Tracing side-chain changes in a nanobody against a Zetaproteobacteria protein

The starting design is a 121-residue nanobody that sits mainly on the loops of a low-complexity protein from Zetaproteobacteria.

Target sequence: MDALTISQTISEGKSIAGKDFSGLNLAGFDFSGQDLTGCNFKNSNLQGANLSNTKLNNSDLRLADMSKANLFNADLTGAKLRRANLTGSIRMGCTVKRSALKGAYIAGKTAYIEDEA

Starting nanobody: EVQLVESGGRLVRTGGSLRLSCAASGRGVILLQMGWFRQAPGKEREVVAAIDIVSGYTWHADFVKGRFTISRDNAKNTVYLQMNSLKPEDTAVYYCAAHVEDSSGRSSFYWGQGTQVTVSS

Predicted complex (target, then binder):
């Protein structure tokens, strides 16, 4: 599925949940408010994308470039984020377990947030 | 718990400037990000600008690019929104928000009470 088809699908009010967007260039794309549950974004370019208020539950975001992306209020429960680039992203209101961010890049370094016992 | 206190909202003329302030206070938390959101009558709350407290990276919405600038005072956990070239469509309640982490590593998100900005034509 390419970016034009994605835009058309959204404009028609059709679901894009569970779709495979791996490796696509979606820089600056506006997904705001969409249900992206189970989507595959592995190795995609989401630089500067608007992912605010999205459901990204159980999505695969490994190796995705989400630098400068807007993830405000996004639900990342169950998302895979290893090697994702989150540098400069907005993560306020985001639902994500600390352990899920292990191996992601935040602020120019790997975001390793360890839950201390 | 975290408390966020906004200030600086008022009536200004089109083309005018305004600076909003937000002071964060709280015990046992680390501020990760702070930002400004706005809600105009009949519209949903939208992000205006944000700053990553650890790295200093800033983000600004496209609709305010070149007009609004988020900044911070590292000594006091205060963020500012400098608003230039104001337009009537910037009229909204502006909310400060903070994303924090407690000592157990758990993330929490807090809103301020809001400050009204009104831009007259």
């Amino acid at each position: 599925m390419d970016a034009l088809t994605i835009s058309q699908t959204i404009s028609e009010g059709k679901s894009i949940a569970g779709k495979d967007f791996s490796g696509l260039n979606l820089a600056g794309f506006d997904f705001s408010g969409q249900d992206l549950t189970g989507c595959n974004f592995k190795n995609s370019n989401l630089q500067g994308a608007n992912l605010s208020n999205t459901k990204l539950n159980n999505s695969d975001l490994r190796l995705a470039d989400m630098s400068k992306a807007n993830l405000f209020n996004a639900d990342l429960t169950g998302a895979k984020l290893r090697r994702a680039n989150l540098t400069g992203s907005i993560r306020m209101g985001c639902t994500v377990k600390r352990s899920a961010l292990k191996g992601a890049y935040i602020a120019g370094k790997t975001a390793y947030i360890e839950d201390e016992a | 718990e975290v408390q966020l206190v906004e200030s600086g909202g008022r009536l200004v003329r089109t083309g005018g400037s305004l600076r909003l302030s937000c002071a964060a206070s709280g015990r046992g938390v680390i501020l990760l990000q702070m930002g400004w959101f706005r809600q105009a009558p009949g519209k949903e709350r939208e992000v205006v600008a944000a700053i990553d407290i650890v790295s200093g990276y800033t983000w600004h919405a496209d609709f305010v690019k070149g007009r609004f600038t988020i900044s911070r005072d590292n000594a006091k956990n205060t963020v500012y929104l400098q608003m230039n070239s104001l337009k009537p469509e910037d009229t909204a309640v502006y909310y400060c928000a903070a994303h924090v982490e407690d000592s157990s590593g758990r993330s929490s998100f807090y809103w301020g009470q809001g400050t009204q900005v009104t831009v007259s034509s």

All structures and binding effects here are predicted by computer, not measured in a laboratory. Numbering is sequential along each chain, not by an antibody scheme.

The nanobody's three binding loops, CDR1 to CDR3, and part of its framework gather around the target stretch from Thr87 to Gly93. Several binder side chains meet target Met92, and salt bridges reach target Arg91 and Arg98. Each candidate is built from and compared with the current lead, initially this design.

1. Is Gln33Glu a neutral change for binding? In CDR1, Gln33 hydrogen-bonds to the backbone of target Ser89, Arg91 and Met92. No, it is predicted to be detrimental, and the candidate has no reliable placement. Glutamate has a similar shape but cannot donate hydrogen bonds, which may matter against this backbone.

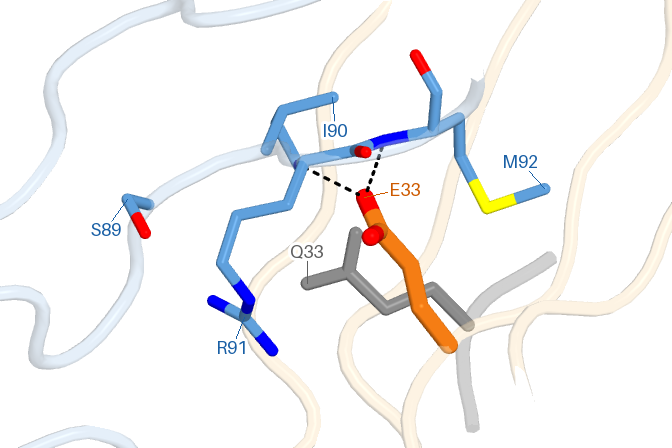
Gln33Glu beside target Ser89 to Met92, with the old side chain gray, the new one orange and target residues blue. Each close-up shows one of several predicted models, with close polar atoms joined by dashes; a bond that most other predictions lack is treated as absent in the text.

2. What does Ala50Tyr do to binding, given that this CDR2 alanine rests against target Ile90? It weakens predicted binding. No clear arrangement emerges, and the bulky ring probably lacks room where a methyl group fits.

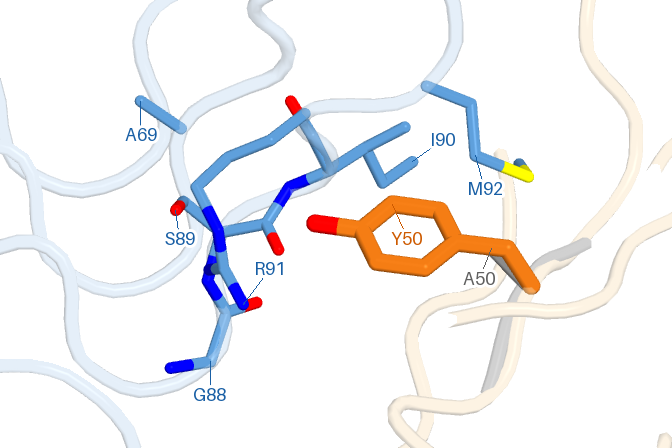
Ala50Tyr laid onto the earlier design's pose, near target Ile90 and its neighbours.

3. Does Tyr57Asp strengthen the binder's hold? Tyr57, in CDR2, lies against target Thr87 and Gly88. Yes, modelled binding strengthens, and this becomes the current lead. Asp57 only grazes those residues and target Ala107, so the contacts do not explain the gain.

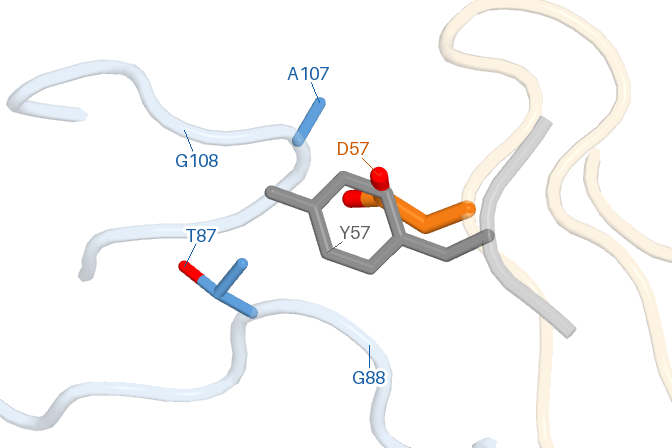
Tyr57Asp with target Thr87, Gly88 and Ala107.

4. What is Asp52Trp + Trp59Leu + Glu101Ser likely to do? Binder Asp52 and Glu101 form salt bridges with target Arg91 and Arg98, respectively. Binder Trp59 touches target Lys68, Asn70 and Ile90, and hydrogen-bonds to that lysine's backbone. Predicted binding diminishes sharply, leaving no dependable pose. Losing two charge pairs and a broad ring is a plausible cause, but this candidate cannot apportion the blame.

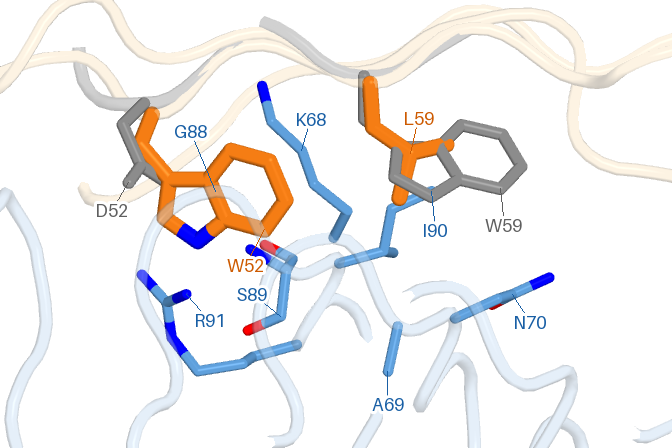
Asp52Trp and Trp59Leu laid onto the earlier design's pose, near target Lys68, Asn70, Ile90 and Arg91.

5. Does the Asp52Val candidate, which changes only the CDR2 partner of target Arg91, gain or lose affinity? It loses a great deal of predicted affinity, and its position on the target is uncertain. Valine cannot pair with arginine's positive charge, suggesting that this salt bridge is an anchor.

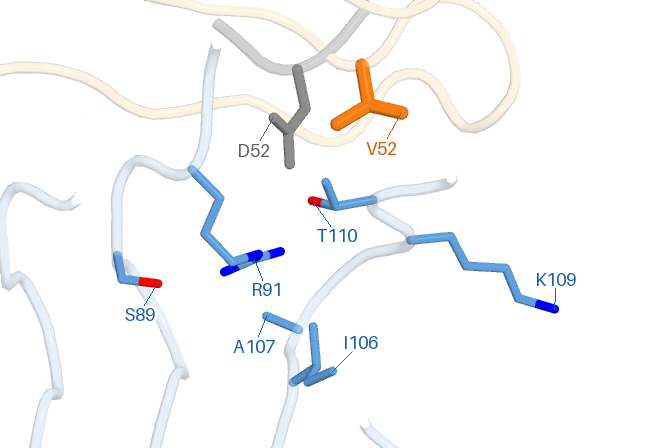
Asp52Val with target Ser89, Arg91, Ile106 and Ala107.

6. Is His99Trp neutral as far as binding goes? In CDR3, His99 touches target Met92 and hydrogen-bonds to the backbone of target Gly93. No, it is computed to be beneficial and joins the current lead. Trp99 lies against both residues, the pose shifts, and binder Leu32 reaches target Tyr112. The larger ring may seat the nanobody better.

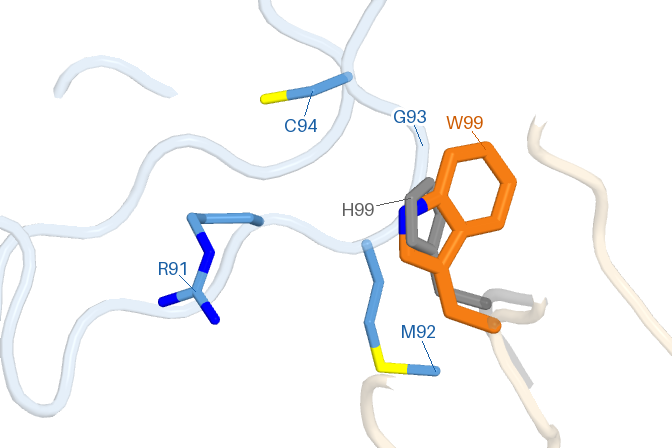
His99Trp with target Arg91 to Cys94.

7. What does Ser104Arg do at a CDR3 position with no lasting target contact? Nothing notable: predicted binding holds steady, and the current lead stays. The arginine finds no steady partner either, probably remaining in solvent.

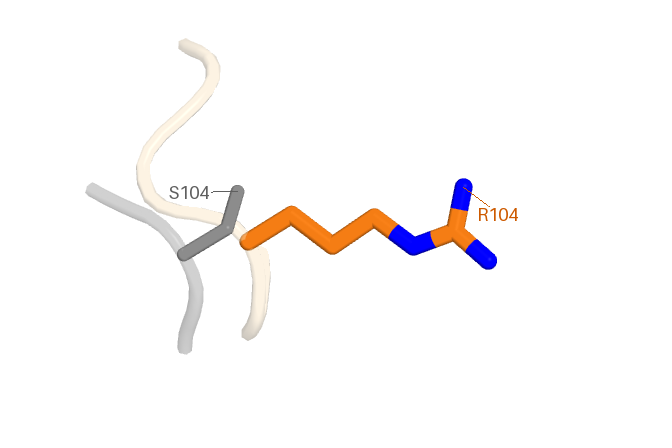
Ser104Arg, with no target residue close enough to draw.

8. Does Ser103Glu, replacing another serine without a steady target partner, tighten the hold? No, computed binding stays roughly where it is, and the change is set aside. The glutamate is also unengaged, so its charge presumably has little to act on.

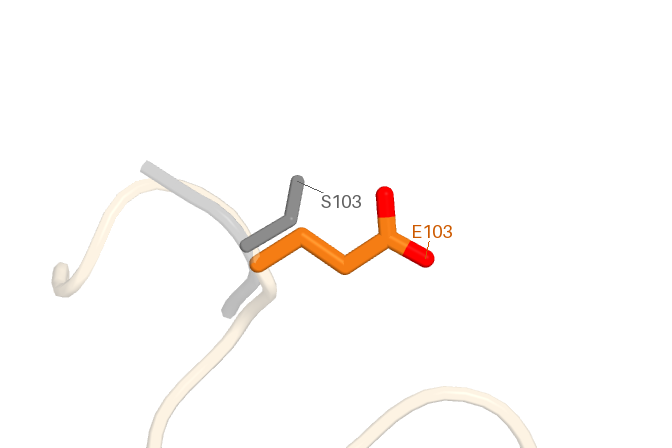
Ser103Glu, with no target residue within drawing range.

9. What is Phe109His likely to do, where the CDR3 phenylalanine meets target Phe72, Met92 and Gly93? It is expected to diminish binding greatly. His109 merely brushes Gly93, and the pose shifts. Binder Trp99 trades target Gly93 for Arg91, binder Leu32 leaves target Tyr112, and binder Thr58 loses its backbone hydrogen bond to target Lys68. Histidine is probably too polar for this greasy patch.

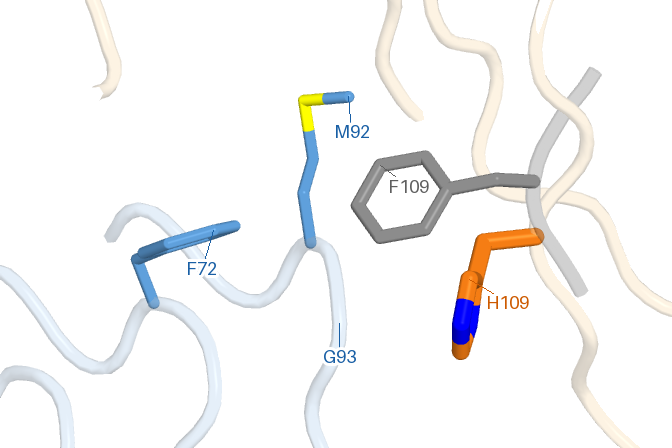
Phe109His with target Phe72, Met92 and Gly93.

10. Does Gln33Glu + Asp57Ala + Phe109Leu gain or lose affinity? In the current lead, Gln33 bonds to the target backbone, Asp57 rests on target Gly88, and Phe109 covers target Phe72, Met92 and Gly93. The candidate loses predicted affinity. In a shifted pose, Glu33 gains a salt bridge to target Arg91 and keeps the backbone bonds except that to target Ser89. Ala57 skims Gly88, Leu109 retains only Met92, and contacts made by binder Leu32, Val47 and Thr58 disappear. Gln33Glu is a suspect, given its earlier result, but is not isolated here.

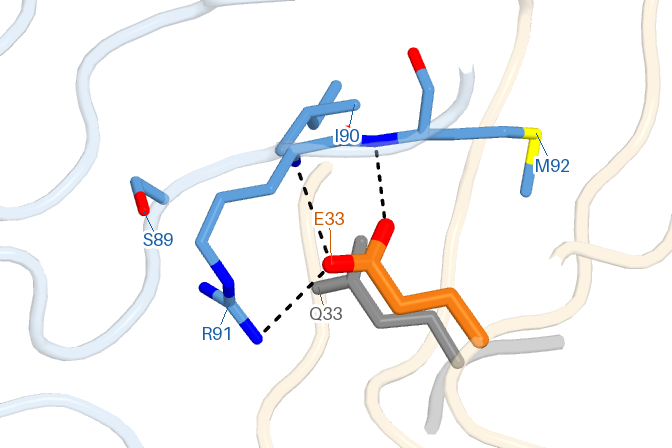
Gln33Glu with target Ser89, Ile90, Arg91 and Met92.

11. Is Asp52Gln, which puts a polar amide in place of the acid paired with target Arg91, a neutral change? No, it is predicted to be severely detrimental, with no trustworthy pose. Together with the valine result, this suggests that the site needs aspartate's charge, and perhaps its short reach.

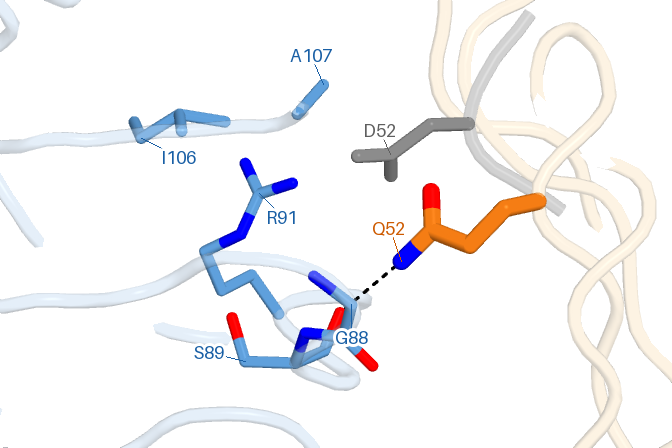
Asp52Gln with target Gly88, Ser89, Arg91, Ile106 and Ala107.

12. What does Ile30Thr + Ser104Arg + Phe109Leu do to binding? Binder Ile30 grazes target Ile113 and Asp115, while binder Ser104 has no steady partner and Phe109 meets target Phe72, Met92 and Gly93. The combination strengthens modelled binding, and all three changes enter the current lead. Thr30 makes no lasting contact, Arg104 brushes target Arg98, and Leu109 rests on Met92. Binder Trp111 now reaches Phe72, and binder Trp99 adds target Arg91. This repacking may explain the gain, though no single change can take the credit.

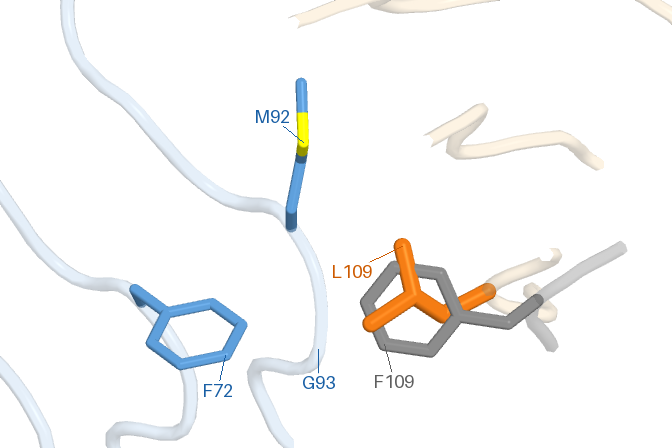
Phe109Leu with target Phe72, Met92 and Gly93.

13. Does Ser103Glu gain or lose affinity now that the serine lightly touches target Arg98? Neither: predicted affinity is about the same, and the current lead stands. Despite the nearby positive charge, Glu103 forms no stable contact.

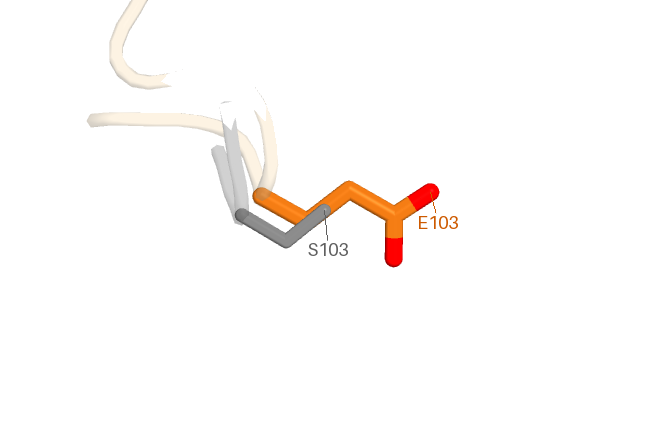
Ser103Glu, with no target residue near enough to show.

14. What is Gly35Ile likely to do, where the CDR1 glycine just reaches target Met92? It is expected to cut binding sharply, and the candidate cannot be placed with confidence. A branched side chain probably crowds the interface or disturbs the nanobody's own packing.

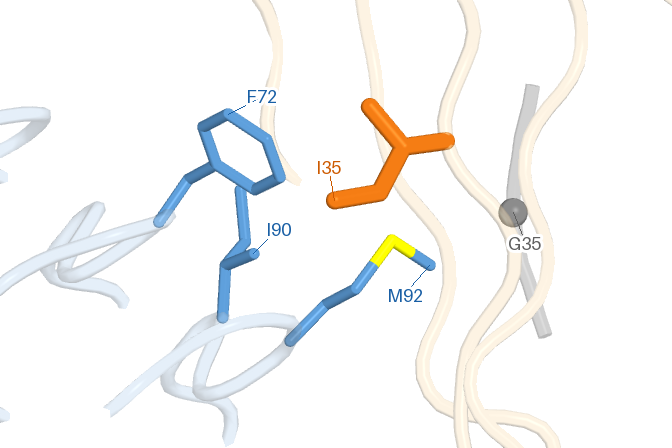
Gly35Ile with target Phe72, Ile90 and Met92.

15. Does Ser55Tyr, at a CDR2 serine lying against target Ala107, gain or lose affinity? Neither: computed affinity is essentially unchanged, and serine stays. Tyr55 keeps Ala107 and adds target Ile106, while binder Trp59 loses target Asn70. The two effects may cancel.

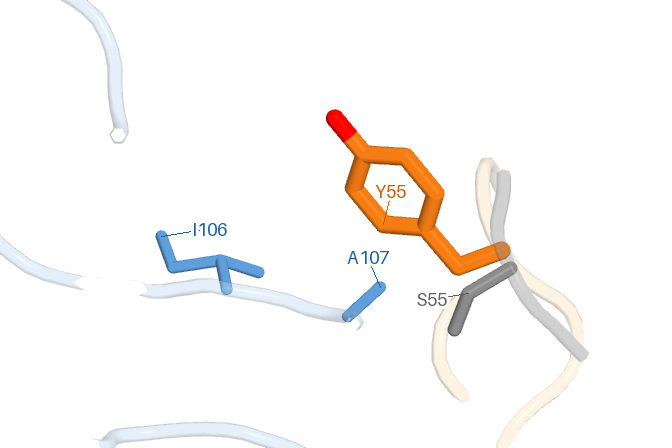
Ser55Tyr with target Ile106 and Ala107.

16. Is the reversal Trp99His neutral? Trp99 now lies across target Arg91, Met92 and Gly93 and hydrogen-bonds to the Arg91 backbone. No, it is predicted to be detrimental, so tryptophan stays. His99 keeps those contacts and adds a bond to the Gly93 backbone. Binder Gln33, Ser107 and Leu109 also gain contacts, although binder Thr58 loses its bond to target Lys68. Tryptophan's broad surface may be worth more than these additions.

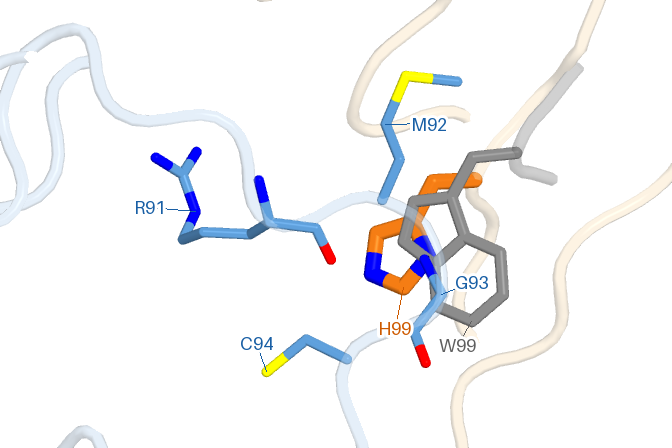
Trp99His with target Arg91 to Cys94.

The best design overall is candidate 12, which carries Ile30Thr + Tyr57Asp + His99Trp + Ser104Arg + Phe109Leu. It is predicted to bind far better than the starting design, with a confidently modelled interface.

Final nanobody: EVQLVESGGRLVRTGGSLRLSCAASGRGVTLLQMGWFRQAPGKEREVVAAIDIVSGDTWHADFVKGRFTISRDNAKNTVYLQMNSLKPEDTAVYYCAAWVEDSRGRSSLYWGQGTQVTVSS

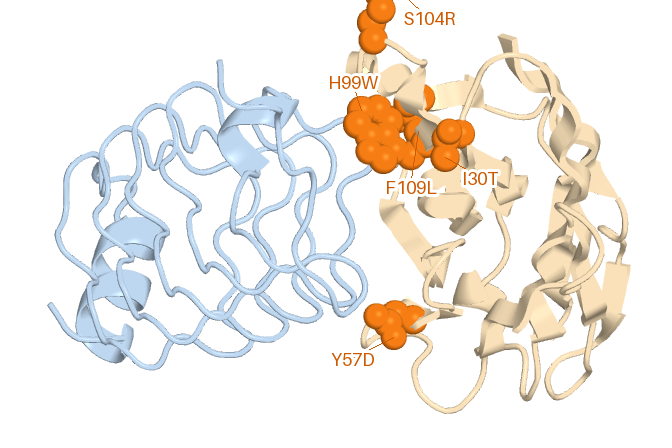
The whole final complex, with the target pale blue, the binder pale orange and side chains that differ from the start as orange spheres.

Against this target, the predictions favor polar anchors beside a nonpolar cluster. The binder's anchors are Asp52, whose negative charge pairs with target Arg91, and Gln33, whose neutral amide bonds to the target backbone. Binder Trp59 and Glu101 hold target Lys68 and Arg98, respectively, though neither is tested alone.

Around target Met92 and Phe72, the favored binder surface is hydrophobic: Phe37, Trp111, tryptophan at 99, and leucine at 109 alongside its companion changes. Aspartate is preferred to tyrosine at binder position 57, while the single changes tried at 55, 103 and 104 matter little. The predictions argue against bulk at binder positions 35 and 50, glutamate at 33, an uncharged residue at 52, and histidine at 99 or 109.